The target was a putative pterin-4-alpha-carbinolamine dehydratase from a Chitinivibrionales bacterium.

Target sequence: MSLAEKKCKPCEAGTPPLDEQQENELIEQLKGWHLNRQGKHKISKTFEFPGFLDAVRFVVELGHVAEAEGHHPDIHVYYNKVVVDLWTHKIGGLSENDFVMAAKADQINLAAARP

Starting minibinder sequence: DDEELEALLAAMRRAGMRFESVSFERDGDDVVMRIVLRYPGGTLFPVTVRAPANAERVRAMLRLKRALARLR

All structures and effects described here were computed, and none was measured by experiment.

## Variant 1: position 43

Asparagine in place of the binder's Thr43 seemed, in the predictions, inconsequential for binding. Threonine, on the third strand, hydrogen-bonded to the target's Glu67, and asparagine did the same. Either side chain can donate to a carboxylate, which probably explains the tie. The starting design was kept.

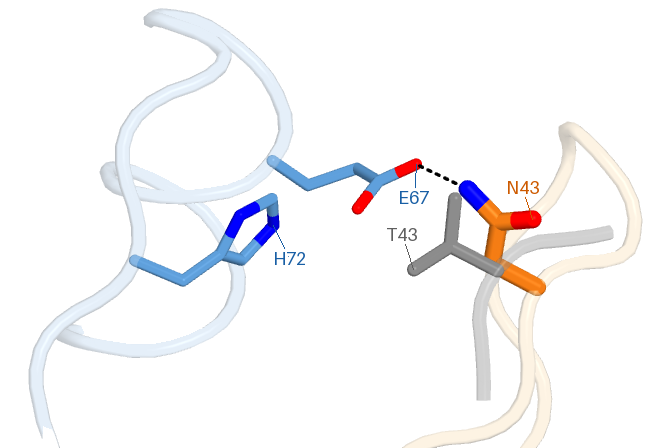
Asparagine in place of Thr43 near the target's Glu67 and His72, with the old side chain gray, the new one orange and target residues blue. Here and below, any dashes link polar atoms that lie close in one sampled model; the discussion ignores those that don't recur across predictions.

## Variant 2: positions 39, 43 and 57

The variant with methionine in place of Tyr39, serine in place of Thr43 and glutamine in place of Arg57 was predicted to keep the starting affinity. Tyr39, on the second strand, had hydrogen-bonded to the target backbone at Gly63 and His64 and rested against Gly63 and Glu67. Methionine retained only the Glu67 contact, while the binder's Met17 reached His64. Ser43 and Gln57 preserved their predecessors' contacts with the target's Glu67 and Tyr79, respectively. Nothing was carried forward.

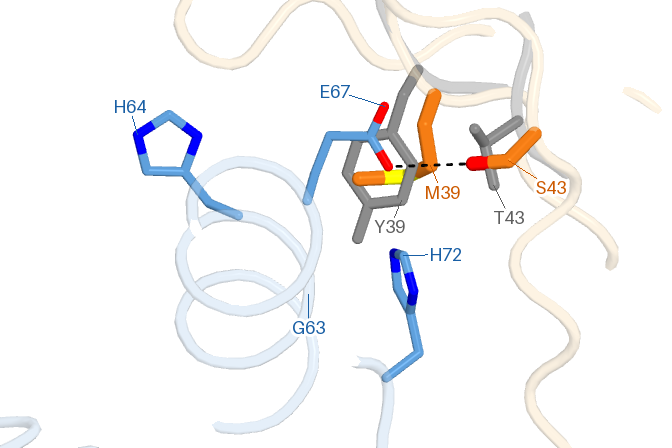
Methionine in place of Tyr39 and serine in place of Thr43, with the target's Gly63, His64, Glu67 and His72.

## Variant 3: position 60

With valine in place of Ala60, predicted association was on par with the starting design. This residue on the second helix traded contact with the target's Tyr79 for contact with Phe52. Exchanging one aromatic neighbor for another apparently brought no net gain, and alanine stayed.

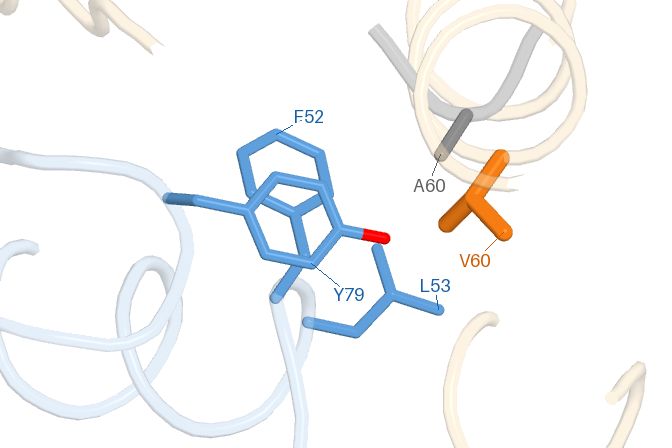
Valine in place of Ala60, with the target's Phe52, Leu53 and Tyr79.

## Variant 4: position 39

The variant with alanine in place of Tyr39 was predicted to bind about as well as the starting design. Alanine still touched the target's Glu67, but the tyrosine's hydrogen bonds disappeared, as did contact between the binder's Met17 and the target's Val60. Those hydrogen bonds therefore seemed to contribute little overall. The mutation was not kept.

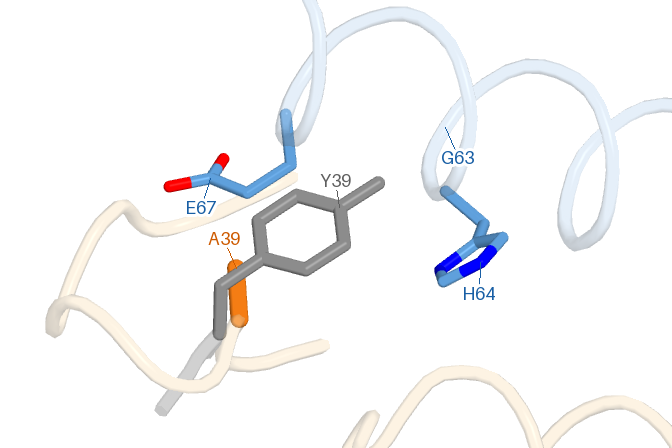
Alanine in place of Tyr39, with the target's Gly63, His64 and Glu67.

## Variant 5: position 39

Our calculations indicated that leucine in place of Tyr39 favored complex formation. Leucine itself touched only the target's Glu67, but the adjoining binder loop now joined in: Pro40 lay against Glu67, and the backbone of Gly41 hydrogen-bonded to it. The binder's Met17 also reached the target's His64. The gain may have come from this better-seated loop, although the contacts did not show why alanine and methionine had not produced it. This became the best design so far.

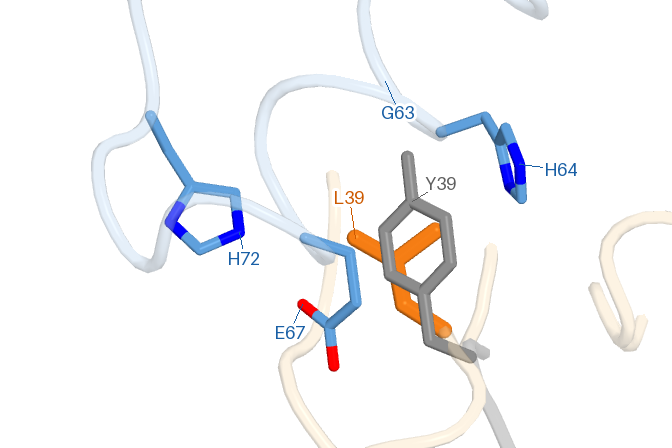
Leucine in place of Tyr39, with the target's Gly63, His64, Glu67 and His72.

## Variant 6: positions 7, 11 and 33

Tyrosine in place of Ala7, aspartate in place of Ala11 and phenylalanine in place of Met33 together appeared unfavorable to predicted binding. Ala11, on the first helix, had rested against the target's Arg57, whereas aspartate put a negative charge near the target's Glu61. Neither new aromatic ring found a lasting partner, and the binder's Ala15 and Phe45 lost contact with the target's His64 and Val59, respectively. Charge repulsion was a plausible cause but was not isolated. All three mutations were dropped.

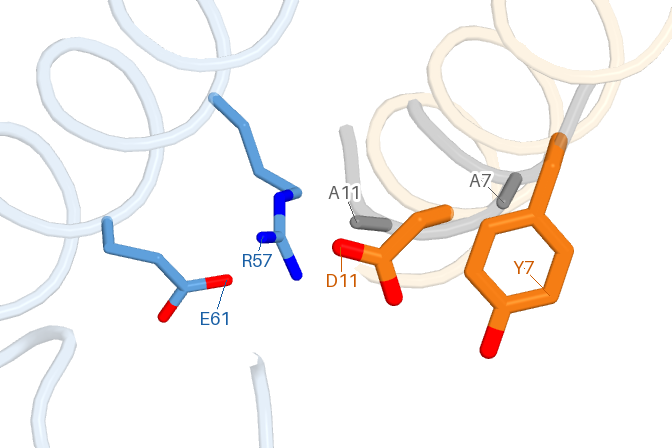
Aspartate in place of Ala11 and tyrosine in place of Ala7, with the target's Arg57 and Glu61.

## Variant 7: positions 1, 43 and 57

The variant with serine in place of Asp1, serine in place of Thr43 and histidine in place of Arg57 was expected to match the affinity of the best design so far. Positions 1 and 43 now only grazed the target, whichever residue they held. Histidine lay against the target's Tyr79 as arginine and glutamine had, suggesting little need for a positive charge there. The binder's Glu4 lost contact with the target's Leu53. Nothing was kept.

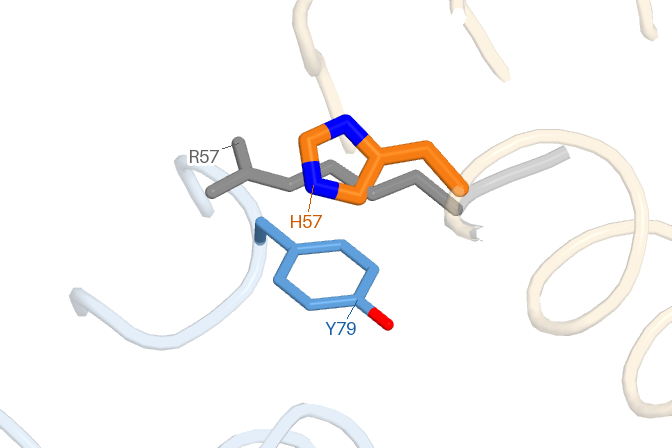
Histidine in place of the binder's Arg57, with the target's Tyr79.

## Variant 8: positions 5, 8 and 64

With tyrosine in place of Leu5, methionine in place of Leu8 and isoleucine in place of Leu64, predicted association was strongly disfavored. The three leucines had covered a largely hydrophobic target patch made of Phe52, Leu53, Val56, Arg57 and Val60. The variant could not be placed reliably on the target, so its contacts were unknown. Reshaping so much of this surface may have spoiled the fit, and the leucines were retained.

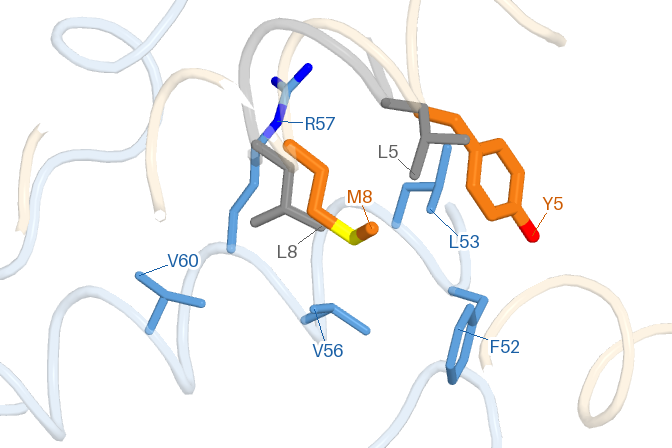
Methionine in place of Leu8 and tyrosine in place of Leu5, with the target's Phe52, Leu53, Val56, Arg57 and Val60.

## Variant 9: position 7

The variant with valine in place of Ala7 was probably as good a binder as the best design so far, according to the predictions. Both side chains merely brushed the target's Arg57, so the added carbons apparently had little to bury themselves against. Alanine stayed.

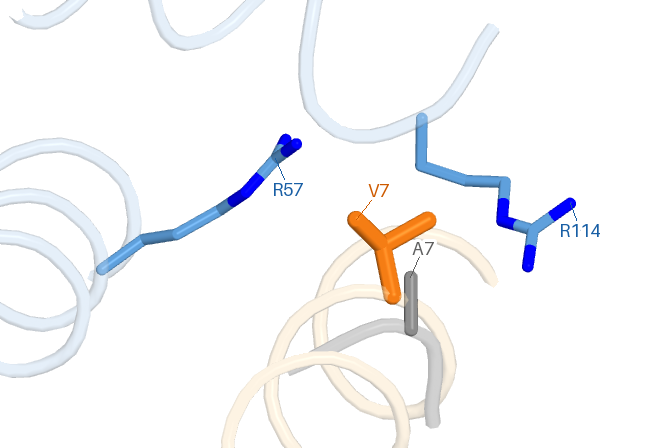
Valine in place of Ala7, with the target's Arg57 and Arg114.

## Variant 10: position 47

Our calculations indicated that alanine in place of Val47 disfavored complex formation. Valine, on the third strand, had fitted against the target's Val59, whereas alanine scarcely reached Val59 or Ile75. A new contact between the binder's Ala60 and the target's Phe52 did not compensate. The shorter side chain probably left a gap in the hydrophobic packing, and valine was retained.

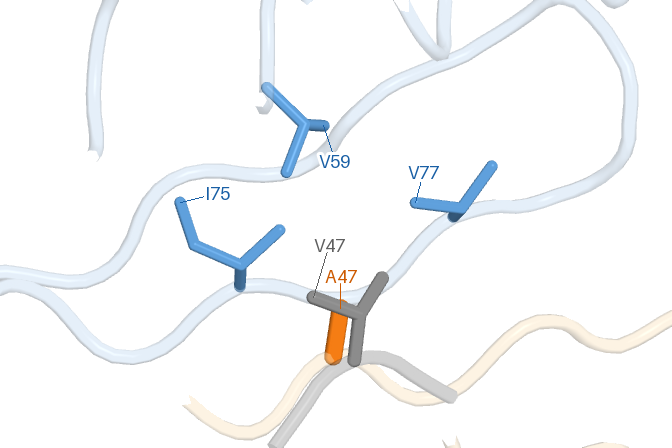
Alanine in place of Val47, with the target's Val59, Ile75 and Val77.

## Variant 11: positions 5, 39 and 48

Alanine in place of Leu5, methionine in place of Leu39 and glutamine in place of Thr48 together seemed inconsequential for predicted binding. Met39 still touched the target's Glu67, but Ala5 largely withdrew from Leu53, and Gln48 lost the backbone hydrogen bond to Val77. The binder's Leu8 and Met17 also shed contacts. Gains elsewhere, including a salt bridge from the binder's Arg14 to the target's Glu61, may have offset these losses. The variant was not adopted.

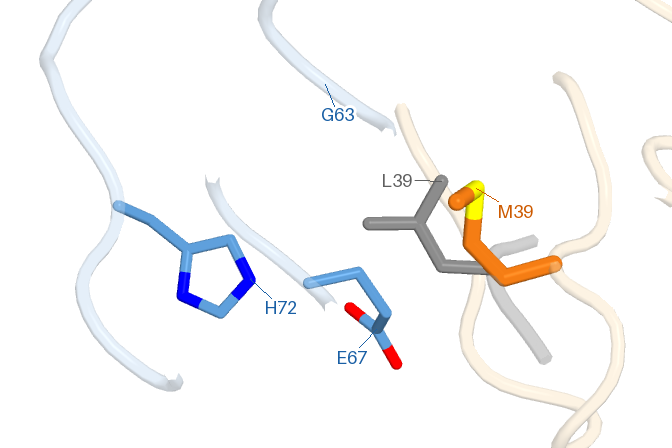
Methionine in place of Leu39, with the target's Gly63, Glu67 and His72.

## Variant 12: positions 1, 4 and 51

The variant with serine in place of Asp1, glutamine in place of Glu4 and leucine in place of Ala51 was predicted to lose much affinity. Ser1 remained peripheral, and Gln4 replaced a like-charge encounter with the target's Asp54 by a hydrogen bond, ordinarily a helpful exchange. Leu51, on the third strand, still touched the target's Tyr79. However, the binder's Arg50 lost its backbone hydrogen bond to Tyr79, Ala60 shifted from Tyr79 to Phe52, and Met61 left Phe52. The larger leucine may have pried the strands apart. All three mutations were discarded.

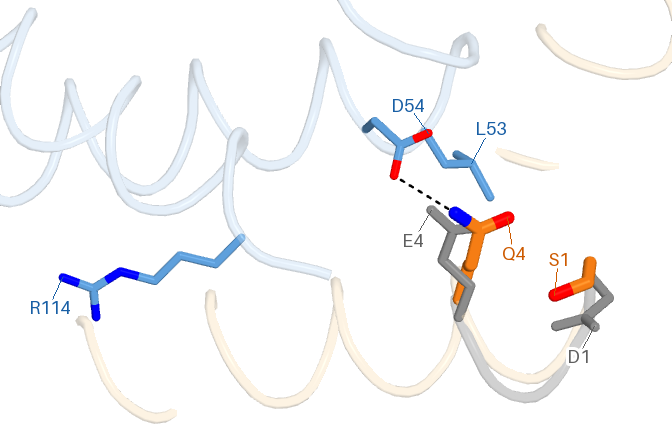
Glutamine in place of Glu4 and serine in place of Asp1, with the target's Leu53, Asp54 and Arg114.

## Variant 13: positions 8, 45 and 63

With glutamate in place of Leu8, tyrosine in place of Phe45 and lysine in place of Arg63, predicted association fell far below that of the best design so far. No trustworthy arrangement of the complex emerged. Leu8 had lain against the target's Val56, Arg57 and Val60, and Phe45 against Val59, Gly63 and Ile75, while the binder's Arg63 was marginal. Burying a carboxylate or hydroxyl in such mostly nonpolar surroundings would be costly, though neither was tested alone. Nothing was kept.

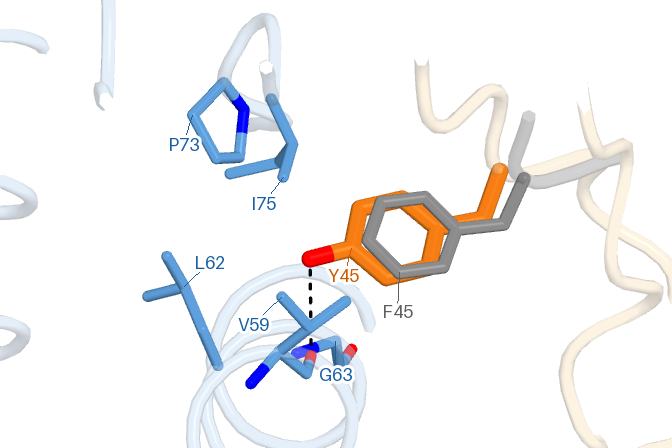
Tyrosine in place of Phe45, with the target's Val59, Leu62, Gly63, Pro73 and Ile75.

## Variant 14: position 12

The variant with leucine in place of Met12 was predicted to be a weaker binder than the best design so far. Both residues, on the first helix, rested against the target's Val60, so the contacts did not explain the loss. Methionine's flexible, unbranched chain may simply have fitted better, and it was retained.

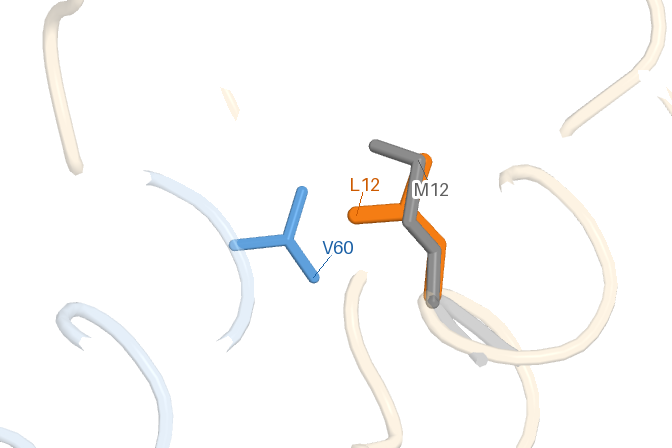
Leucine in place of Met12, with the target's Val60.

## Variant 15: positions 7 and 51

Our calculations indicated that glycine in place of Ala7 with leucine in place of Ala51 strongly disfavored complex formation. Position 7 stayed peripheral and Leu51 touched the target's Tyr79. As in variant 12, the binder's Arg50 lost its backbone bond to Tyr79, and Ala60 moved from Tyr79 to Phe52. A new backbone bond from the binder's Thr48 to the target's Ile75 did not make up for this. The repetition pointed to crowding by Leu51, although glycine can also weaken a helix. Both mutations were dropped.

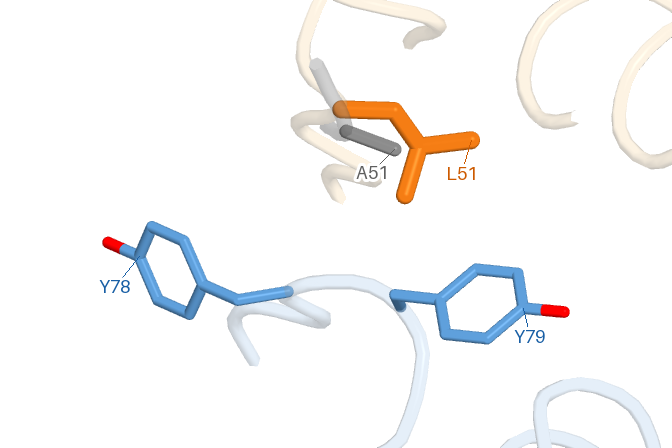
Leucine in place of Ala51, with the target's Tyr78 and Tyr79.

## Variant 16: positions 17, 49 and 60

Histidine in place of Met17, tryptophan in place of Val49 and methionine in place of Ala60 together appeared highly unfavorable to predicted binding. His17, in a loop, hydrogen-bonded to the target's His64 but gave up Val60 and Gly63. Trp49 added the target's Val56 to its partners Phe52 and Val77, and Met60 added Phe52 to Tyr79. Meanwhile, the binder's Leu8, Pro40 and Phase-three strand residue Phe45 lost contacts. Two enlarged side chains beside Phe52 may have overfilled the interface. None was kept.

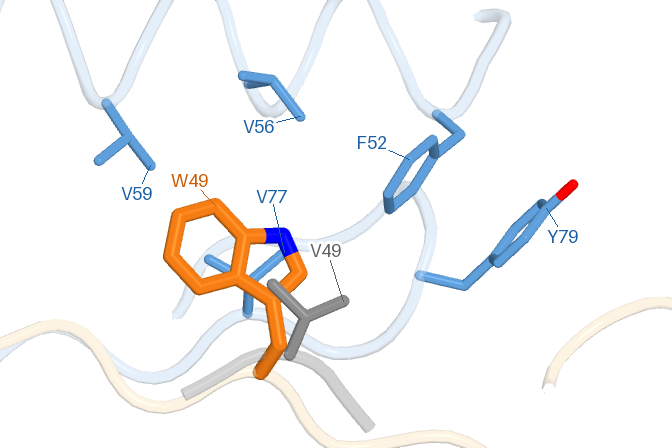
Tryptophan in place of Val49, with the target's Phe52, Val56, Val59, Val77 and Tyr79.

## Variant 17: positions 8 and 15

The variant with isoleucine in place of Leu8 and leucine in place of Ala15 was predicted to gain affinity. Ile8 kept the target's Val56 and Arg57 and exchanged Val60 for Leu53, while Leu15 offered a larger surface to His64. The binder's Ala60 gained the target's Phe52, and Phe45 lost Val59. The first helix probably fitted more snugly, but neither mutation could be credited separately. Both entered the best design so far.

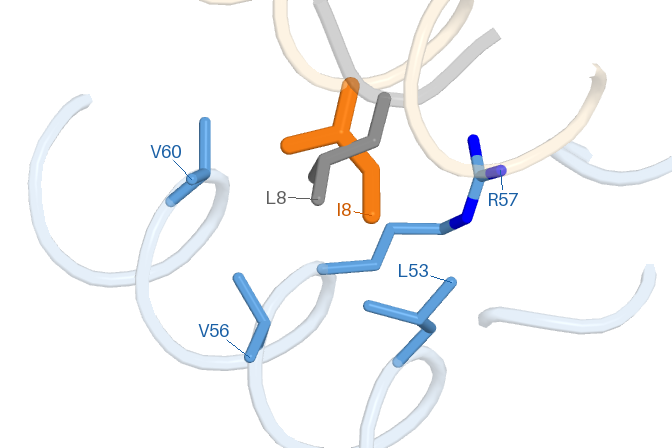
Isoleucine in place of Leu8, with the target's Leu53, Val56, Arg57 and Val60.

## Variant 18: positions 15, 45 and 61

With histidine in place of Leu15, leucine in place of Phe45 and isoleucine in place of Met61, predicted association was favored over the best design so far. His15 kept the target's His64 and also touched and hydrogen-bonded to Glu61, suiting a site with polar neighbors. Leu45 kept the target's Ile75 but left Gly63, and Ile61 still met Phe52. The binder's Thr48 gained a backbone hydrogen bond to Ile75, perhaps because the smaller Leu45 let the strands approach. The contributions were not separated, and all three mutations were kept.

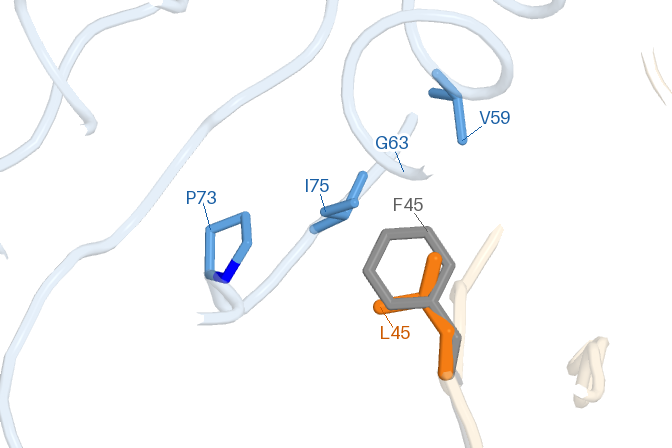
Leucine in place of Phe45, with the target's Val59, Gly63, Pro73 and Ile75.

## The resulting design

Variant 18 was the best overall, differing from the start by Ile8, His15, Leu39, Leu45 and Ile61. It was predicted to bind far better than the starting design, with a confidently modelled interface.

Final sequence: DDEELEAILAAMRRHGMRFESVSFERDGDDVVMRIVLRLPGGTLLPVTVRAPANAERVRAILRLKRALARLR

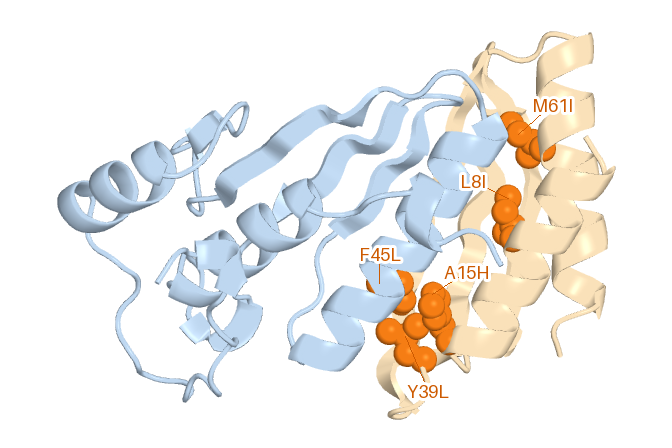
The final complex, with the target pale blue, the binder pale orange and the side chains that differ from the start as orange spheres.

## What this target wanted

The predictions favored a binder strand paired through its backbone, at Thr48 and Arg50, with the target's Ile75, Val77 and Tyr79. Along that strand, they favored modest nonpolar side chains: leucine at 45, valine at 47 and 49, and alanine at 51. The binder's Ile8, Met12, Met17, Ile61 and Leu64 covered the hydrophobic face of the target helix, from Phe52 to Gly63.

At the polar edge, the preferred design had histidine at binder position 15, facing the target's Glu61 and His64, and leucine at 39, with the following loop against Glu67. Binder positions 43 and 57 tolerated several polar residues.

The predictions argued against shortening the binder's Val47 or putting leucine at 12. Less certainly, since these mutations came in groups, they argued against bulk at 49 and 51, a negative charge at 8 or 11, and a hydroxyl at 45. Overall, they favored side chains that filled the nonpolar surface while leaving the strands room to pair.